The surface covered by the antibody Fv in this study spanned several helices and neighbouring loops of a VapC family toxin, part of a type II toxin-antitoxin system from Nevskiaceae. It mixed nonpolar side chains with charged ones, especially arginines. All structures and binding effects described here, however plausible, were computed and not measured.

The target sequence: MAVAVVDCSAFIACTLPDERPPPALPQALARVDFVVPALWPTEVANALWVALRKGRADDITLEVARRSLRSRTIEIEPSSIDRSLGDTLALAQRHQLTVYDASYLELALRRRIPLATLDEALAAAAAKVGVARL

The starting Fv: VH: QVQLQQSAAELARPGASVKMSCKASGYTFTNYTMHWVKQRPGQGLEWIGYIWAGFDLTEYNQNFKDKTTLTADKSSSTAYMQLNSLTSEDSAVYYCARIDDDYDLVYWGQGTLVTVSA VL: DIVLTQSPASLAVSLGQRATISCRASESLLILSKYRLNWFQQTPGQPPKLLIYGVSNLQSGVPARFSGSGSGTDFSLNIHPMEEDDTAMYFCQQSSFLPYTFGGGTKLEIK

Folding the sequences together gives this model.
Amino acid sequence: MAVAVVDCSAFIACTLPDERPPPALPQALARVDFVVPALWPTEVANALWVALRKGRADDITLEVARRSLRSRTIEIEPSSIDRSLGDTLALAQRHQLTVYDASYLELALRRRIPLATLDEALAAAAAKVGVARL
Amino acid sequence: QVQLQQSAAELARPGASVKMSCKASGYTFTNYTMHWVKQRPGQGLEWIGYIWAGFDLTEYNQNFKDKTTLTADKSSSTAYMQLNSLTSEDSAVYYCARIDDDYDLVYWGQGTLVTVSA
Amino acid sequence: DIVLTQSPASLAVSLGQRATISCRASESLLILSKYRLNWFQQTPGQPPKLLIYGVSNLQSGVPARFSGSGSGTDFSLNIHPMEEDDTAMYFCQQSSFLPYTFGGGTKLEIK
């Protein structure tokens, strides 16, 4: 199975019932296993919790999300102080990204795999460095 | 062994379109991006863009996005490039090239010569 | 777009001597702690052939008389000793950022 880096925004857009992701994105995510930085599980959990508090999601939404995640392999890259303060920070500075967004970019670039994101600043940086947008 | 076999030379008139091919063998076609490079006679090289057939993703050099269309046929492991609205500036050799695992353009086709004459 | 400026445009070198070709980038090529600056050789009627990748690494099958060096924005290709088969066009190329770009080329000949 092919692999891609999938940021929180792309996953959440395909999971919450009130989202309108680009039509091809849910199909693309269904065909890949995920490679994600260590912060990703916390970001997803927080995004789902915020949606629950605001009434955009319920327990059915959570079960759909859990089933979606169980249907694939999710490789979580360990964090590294050296990587975070080195290449990731350098990408953040050069492309004016948060360090969190730069961690997705660094991972996709190092692993040479596509990046799925709905964040336009992150997508623009990916285009500049040759990371294909899923 | 990786091989890229390009289609034969094209002779075309201004305003026409041409579509050339690059047939790949010796590797899993969908696992690597296929790049295209232009070289005018006696001049340097220009990167046109790539296609990643496994994801149906394309990326174009801005200078070529209105001139070129990159496509692929996964069942035949063949990449295609179409040049539209030809002018004398499009007369060149066009190469397909595949990256290696380190994103370096290692494998090159033999080139397709396009000649545009009035 | 990153502009790569090669110098000289043409160079004639006696057999056995050293040939040096320079490539300057309009901005730093540093990405993930590496410079993705490559050197290609091209003889007439042939596609470009990768000689050096990542500044200083010899591509498989390339003779040890080819070497590369540099960092930041300034890079060079050295050929020593110069041999008859080295008569060709040489291009630097960067793949750190899209669009990939090539230098204008250097024609190398035997003096």

Binder residues carry the prefix H: (heavy chain) or L: (light chain), target residues carry none, and numbering is sequential along each chain. At the outset, CDR-H2 covered A2, P114 and the C-terminal tail, while CDR-H3 met R112. The light chain lay against the helical residues D87, R94, L109 and V129. Each step mutated the best design so far, called the reference.

Step 1 introduced H:F55Y + L:L30E, which by the model's reckoning gave a stronger binder. In CDR-H2, the tyrosine kept the phenylalanine's packing against A2, P114 and L134, and its side chain added a hydrogen bond to the V3 backbone. L:E30 only grazed R94, as the leucine had, though its charge suited that neighbour. H:D56 also gained a salt bridge with R31. The credit could not be divided, and both mutations entered the reference.

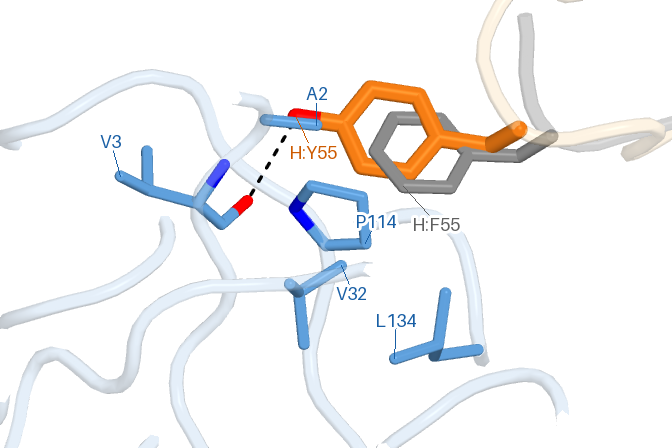
H:F55Y beside A2, V3, P114 and L134, with the old side chain gray, the new one orange and target residues blue. Dashes in these pictures mark polar contacts in a single prediction; only those that persist from model to model count as bonds in the text.

In step 2, the L:L32G + L:R36F + L:L98D variant probably bound far worse. It could not be placed reliably on the target. Glycine removed a CDR-L1 side chain that had packed against D87, L109 and R110, a plausible cost. The changes at peripheral L:R36, and at L:L98 beside K128 and G130, may also have contributed.

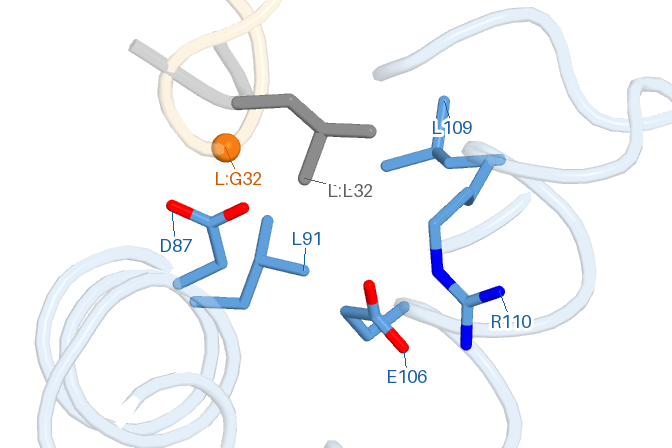
L:L32G with D87, L109 and R110.

As a variant of the reference, step 3's H:Y55F + L:L98Q + L:Y100Q was predicted to be about equally effective, and it was not adopted. Phenylalanine gave up the bond to V3 but kept the packing, suggesting that the hydroxyl was dispensable in this combination. L:Q98 preserved the backbone-to-backbone hydrogen bond with K128, which needs no particular side chain. Neither residue at L:100 made steady contact.

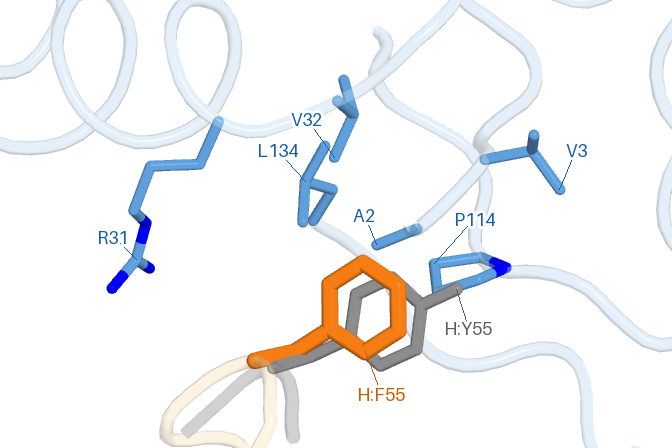
H:Y55F with A2, V3, V32, P114 and L134.

Due to H:Y55I + H:L57Q + L:S28D in step 4, the predicted interaction was severely undermined. No dependable complex emerged. The mutations replaced the ring over A2 and P114, made a polar residue of the leucine covering P114 and the tail, and altered a serine whose backbone had bonded to R94. Disturbed CDR-H2 packing was a reasonable but unproven explanation.

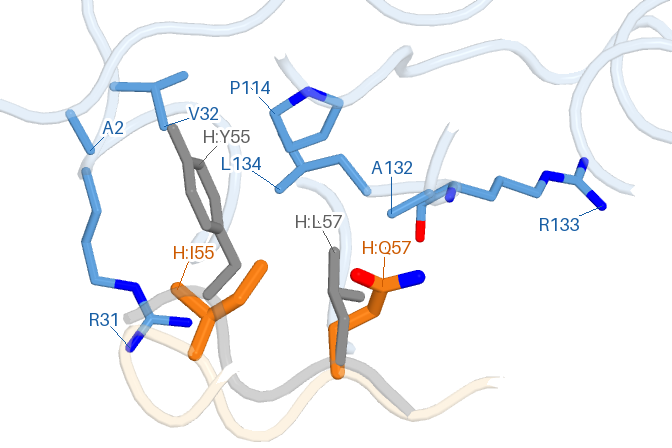
H:Y55I + H:L57Q laid onto the earlier design's pose, with A2, P114, R133 and L134.

With H:D101E + L:S28Y + L:S33G in place for step 5, predicted binding fell steeply. The binding geometry was left uncertain. In the reference, H:D101 and L:S28 had made backbone-mediated hydrogen bonds with R112 and R94, and L:S33 had bonded to D87. Glycine could offer that carboxylate no hydroxyl, although its effect was not separable from those of the larger side chains introduced alongside it.

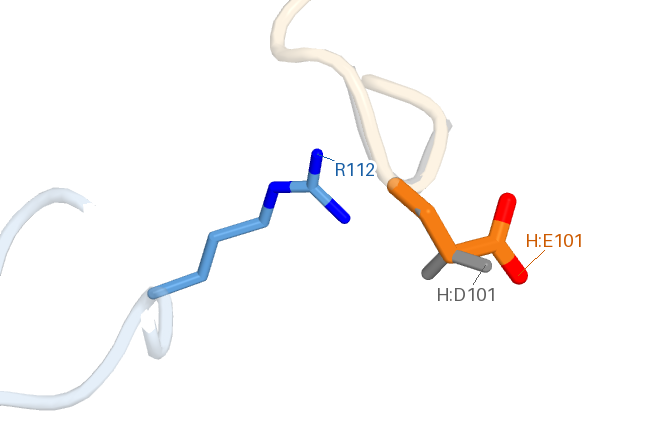
H:D101E with R112.

Step 6 brought H:Y103S + L:I31L + L:L98H, which the model judged a stronger binder. L:L31 covered L109 and V129 as isoleucine had, and L:H98 kept the contacts with K128 and G130. Neighbouring L:L32 now reached L91, and L:E30 gained a backbone hydrogen bond with R94. Meanwhile, R112 lost both its packing with H:Y103 and its salt bridge with H:D102. A better seated CDR-L1 may have outweighed those losses. This variant became the reference.

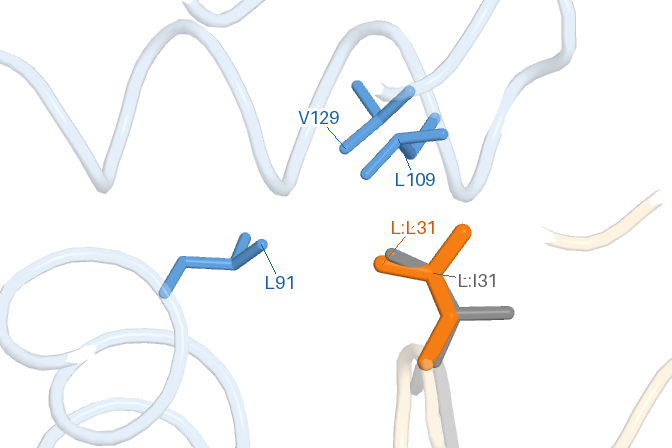
L:I31L with L91, L109 and V129.

The step 7 variant, L:L32Y + L:F97Q + L:H98L, probably bound far worse. Its position on the target could not be established. Tyrosine may have been too bulky for the leucine's place among D87, L91, L109 and R110, while glutamine removed the CDR-L3 ring lying against R94, K128 and V129. Leucine at L:98 had served in earlier references and was a less likely cause.

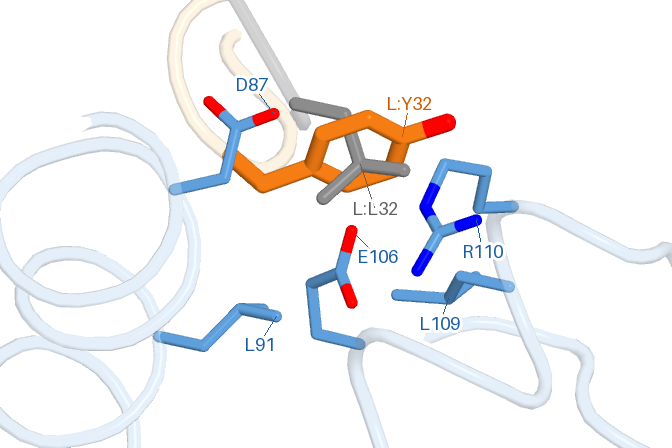
L:L32Y with D87, L91, L109 and R110.

Relative to the reference, H:Y55W + H:L57Q in step 8 was a much weaker binder in the prediction. Tryptophan spread onto R31, V32 and L134 but lost the bond to V3. Glutamine rested on A132 alone, giving up the leucine's contacts with P114, R133 and L134. L:E30 also lost its bond to R94. Wider contact by one ring evidently did not ensure a better fit for the loop.

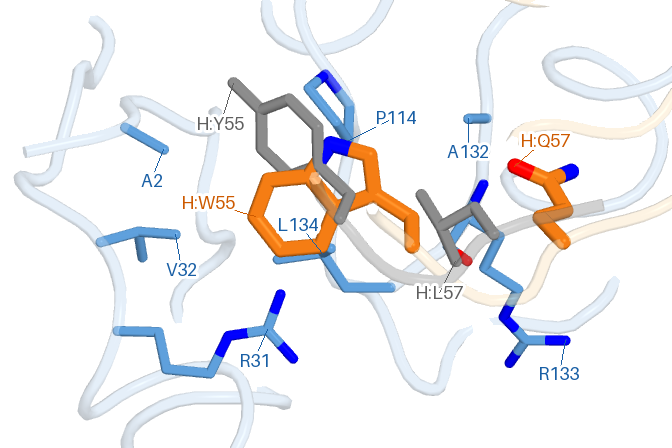
H:Y55W + H:L57Q with R31, V32, P114, A132 and L134.

Step 9 applied H:Y50T + H:D101E + L:L32D, and the modelled interaction was undermined. L:D32 lost the leucine's contacts with L91 and R110 and put a negative charge close to D87 and E106, making repulsion a likely contributor. H:E101 merely brushed R112, without the earlier backbone bond, and H:T50 gave up a marginal touch on G130 and A132.

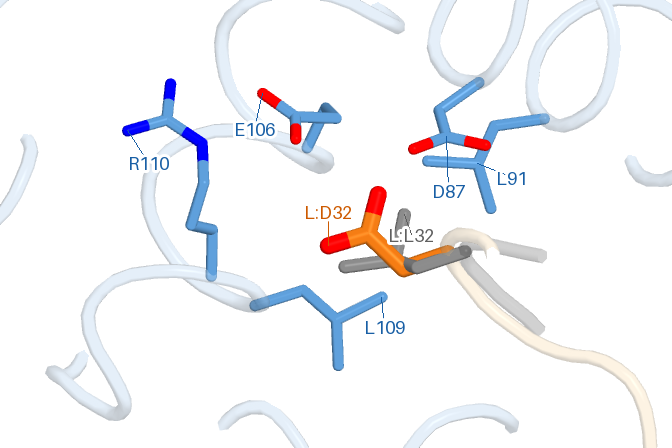
L:L32D with D87, L91, E106, L109 and R110.

With H:D56T + L:S96F + L:H98M in step 10, computed binding dropped sharply. The model found no trustworthy arrangement for the pair. Threonine could not sustain the salt bridge from H:D56 to R31, and phenylalanine may have crowded CDR-L3 where serine had just reached V129. Methionine could in principle have kept the backbone bond to K128, so its role was unclear.

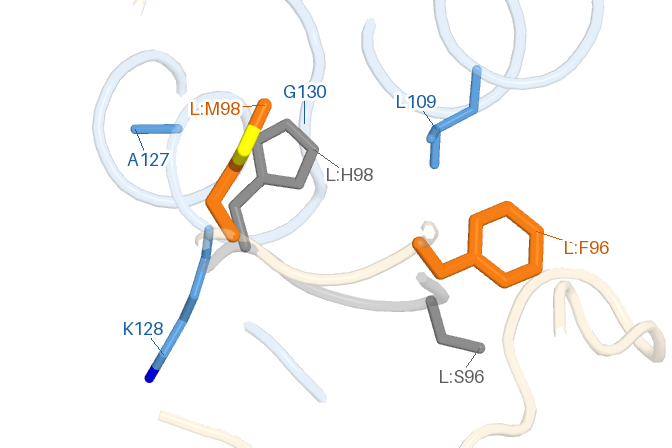
L:H98M + L:S96F with L109, A127, K128 and G130.

By the model's reckoning, step 11's H:D104N + L:F97Y bound about as well as the reference, which was retained. Tyrosine preserved the ring's packing on R94, K128 and V129 and added a hydrogen bond to R94. H:D102 regained its salt bridge, but L:S28 lost its backbone bond to R94, so gains and losses may have cancelled. H:104 had no lasting contact in either form.

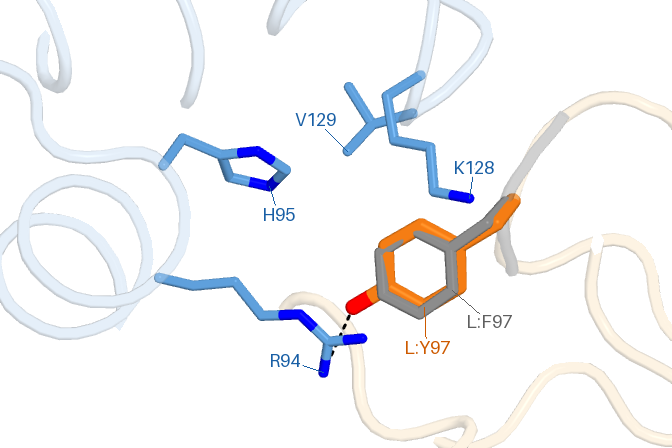
L:F97Y with R94, K128 and V129.

In step 12, the H:Y55D + L:F97W variant probably bound much more weakly. No convincing binding mode was obtained. Aspartate put a small, charged group where a ring had covered nonpolar A2 and P114, while tryptophan demanded more room beside R94 and V129. Either could have spoiled the fit.

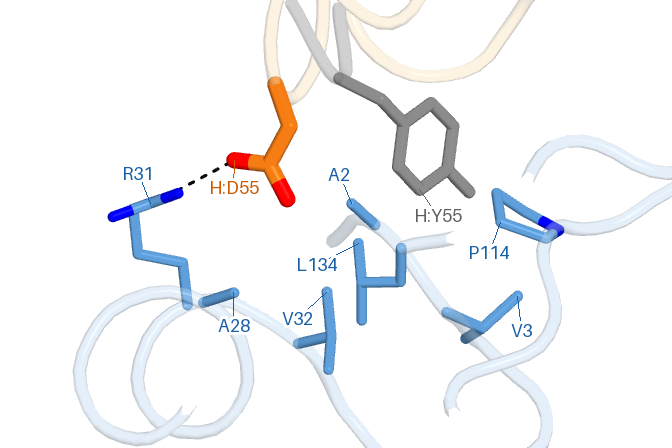
H:Y55D with A2, V3, P114 and L134.

As a variant of the reference, H:I99T + L:F97Y + L:Y100Q in step 13 was predicted to be a stronger binder. L:Y97 hydrogen-bonded to R94 and packed on V129. H:D102 recovered its salt bridge with R112, while the backbone bonds of H:D101 and L:S28 disappeared. Neither H:99 nor L:100 engaged the target before or after. Since both light-chain mutations had appeared in neutral steps, the contacts did not explain the gain, and an indirect effect on the loops was possible. All three mutations were carried forward.

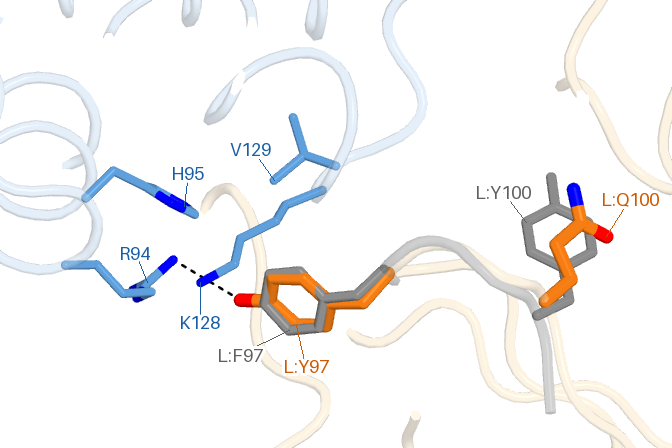
L:F97Y + L:Y100Q with R94, K128 and V129.

Step 14 made H:Y50F + H:L57S + L:E30Y, leaving the predicted interaction essentially undisturbed. Serine traded the leucine's packing for a hydrogen bond to the R133 backbone, and H:F50 settled against A132, perhaps in compensation. A polar residue was therefore tolerable at H:57 in this setting. L:Y30 lost the glutamate's slight contact with R94. The reference stood.

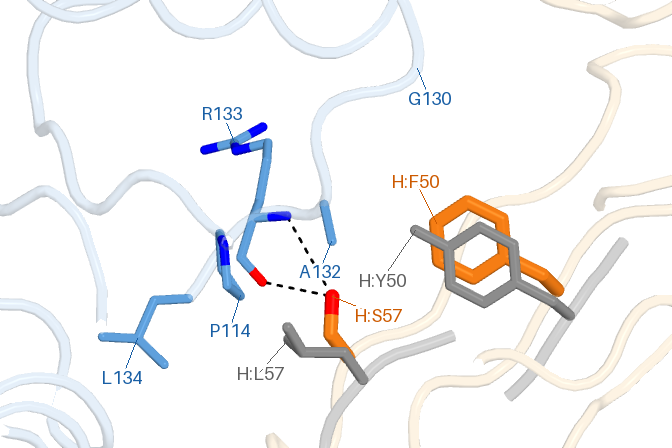
H:L57S + H:Y50F with P114, A132, R133 and L134.

With H:D104N + L:K34E in place for step 15, predicted binding stayed about level, and neither mutation was kept. Neither position held a steady contact before or after its change of charge. The salt bridge between H:D102 and R112 lapsed again, with no evident penalty.

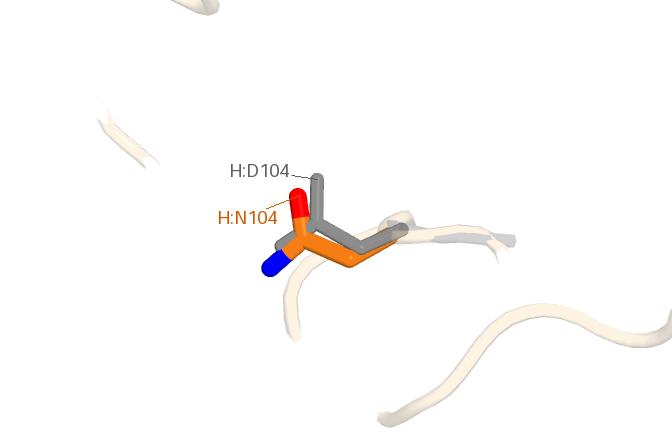
H:D104N, with no target residue close enough to be drawn.

The model rated step 16's H:Y50V + L:S33N + L:Y97Q a weaker binder. L:Q97 touched K128 but lost the tyrosine's hydrogen bond to R94 and its packing on V129. L:N33 only skimmed D87, where serine had bonded through both side chain and backbone, and H:V50 lost a marginal contact. The light-chain losses seemed the likelier cause, and a restored backbone bond from H:D101 to R112 did not offset them.

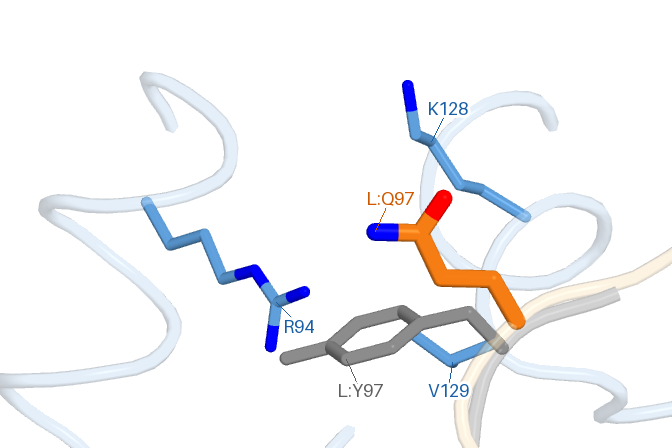
L:Y97Q with R94, K128 and V129.

In step 17, the H:D56P + H:D101I + L:L31A variant probably bound far worse. Alanine was too short to keep the leucine's contact with L109 and V129, and L:L32 left L91. Proline abolished the salt bridge with R31 and may have distorted CDR-H2, since H:L57 lost R133 and L134. H:101 remained only marginally in touch with R112. Both chains had thus given up nonpolar packing.

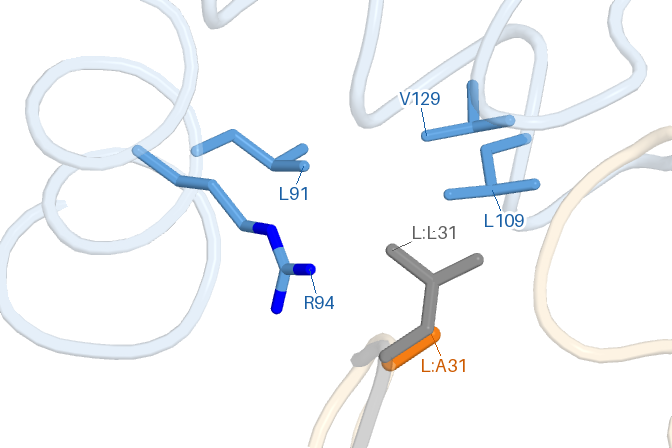
L:L31A with L91, L109 and V129.

The best design overall was the reference from step 13, predicted to bind far better than the start and modelled with a confident interface. It carried H:F55Y + H:I99T + H:Y103S + L:L30E + L:I31L + L:F97Y + L:L98H + L:Y100Q.

Its sequence: VH: QVQLQQSAAELARPGASVKMSCKASGYTFTNYTMHWVKQRPGQGLEWIGYIWAGYDLTEYNQNFKDKTTLTADKSSSTAYMQLNSLTSEDSAVYYCARTDDDSDLVYWGQGTLVTVSA VL: DIVLTQSPASLAVSLGQRATISCRASESLELLSKYRLNWFQQTPGQPPKLLIYGVSNLQSGVPARFSGSGSGTDFSLNIHPMEEDDTAMYFCQQSSYHPQTFGGGTKLEIK

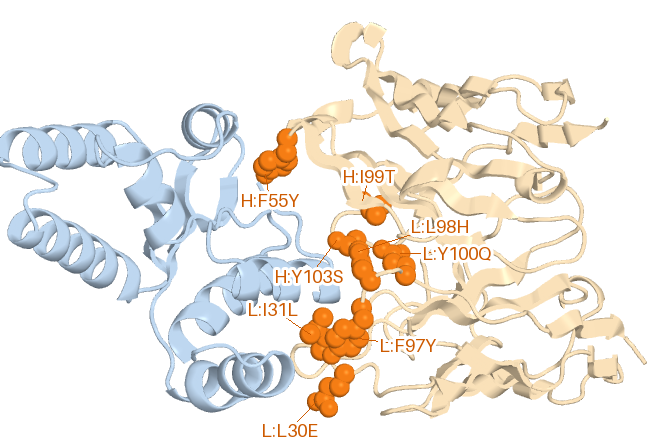
The final complex, with the target pale blue, the binder pale orange and side chains that differ from the start as orange spheres.

For this target, the predictions favored nonpolar packing by both chains, edged with polar bonds. On the heavy chain, this meant tyrosine or phenylalanine at H:55 over A2 and P114, aspartate at H:56 facing R31, and leucine at H:57 along the tail, with serine tolerated in one combination. On the light chain, it meant leucine or isoleucine at L:31 against L109 and V129, leucine at L:32, serine at L:33 for D87, and tyrosine or phenylalanine at L:97 beside R94 and V129. L:98 bonded to K128 through its backbone and accepted histidine, leucine or glutamine, while the CDR-H3 contacts with R112 appeared individually dispensable.

The predictions disfavored negative charge at L:32 near D87 and E106, shortened side chains at L:31 or L:32, glutamine at H:57, and loss of the acid at H:56. They also went against variants that removed the rings at H:55 or L:97, or enlarged them to tryptophan. Because every mutation was tried in company with others, these preferences remained inferences from combinations.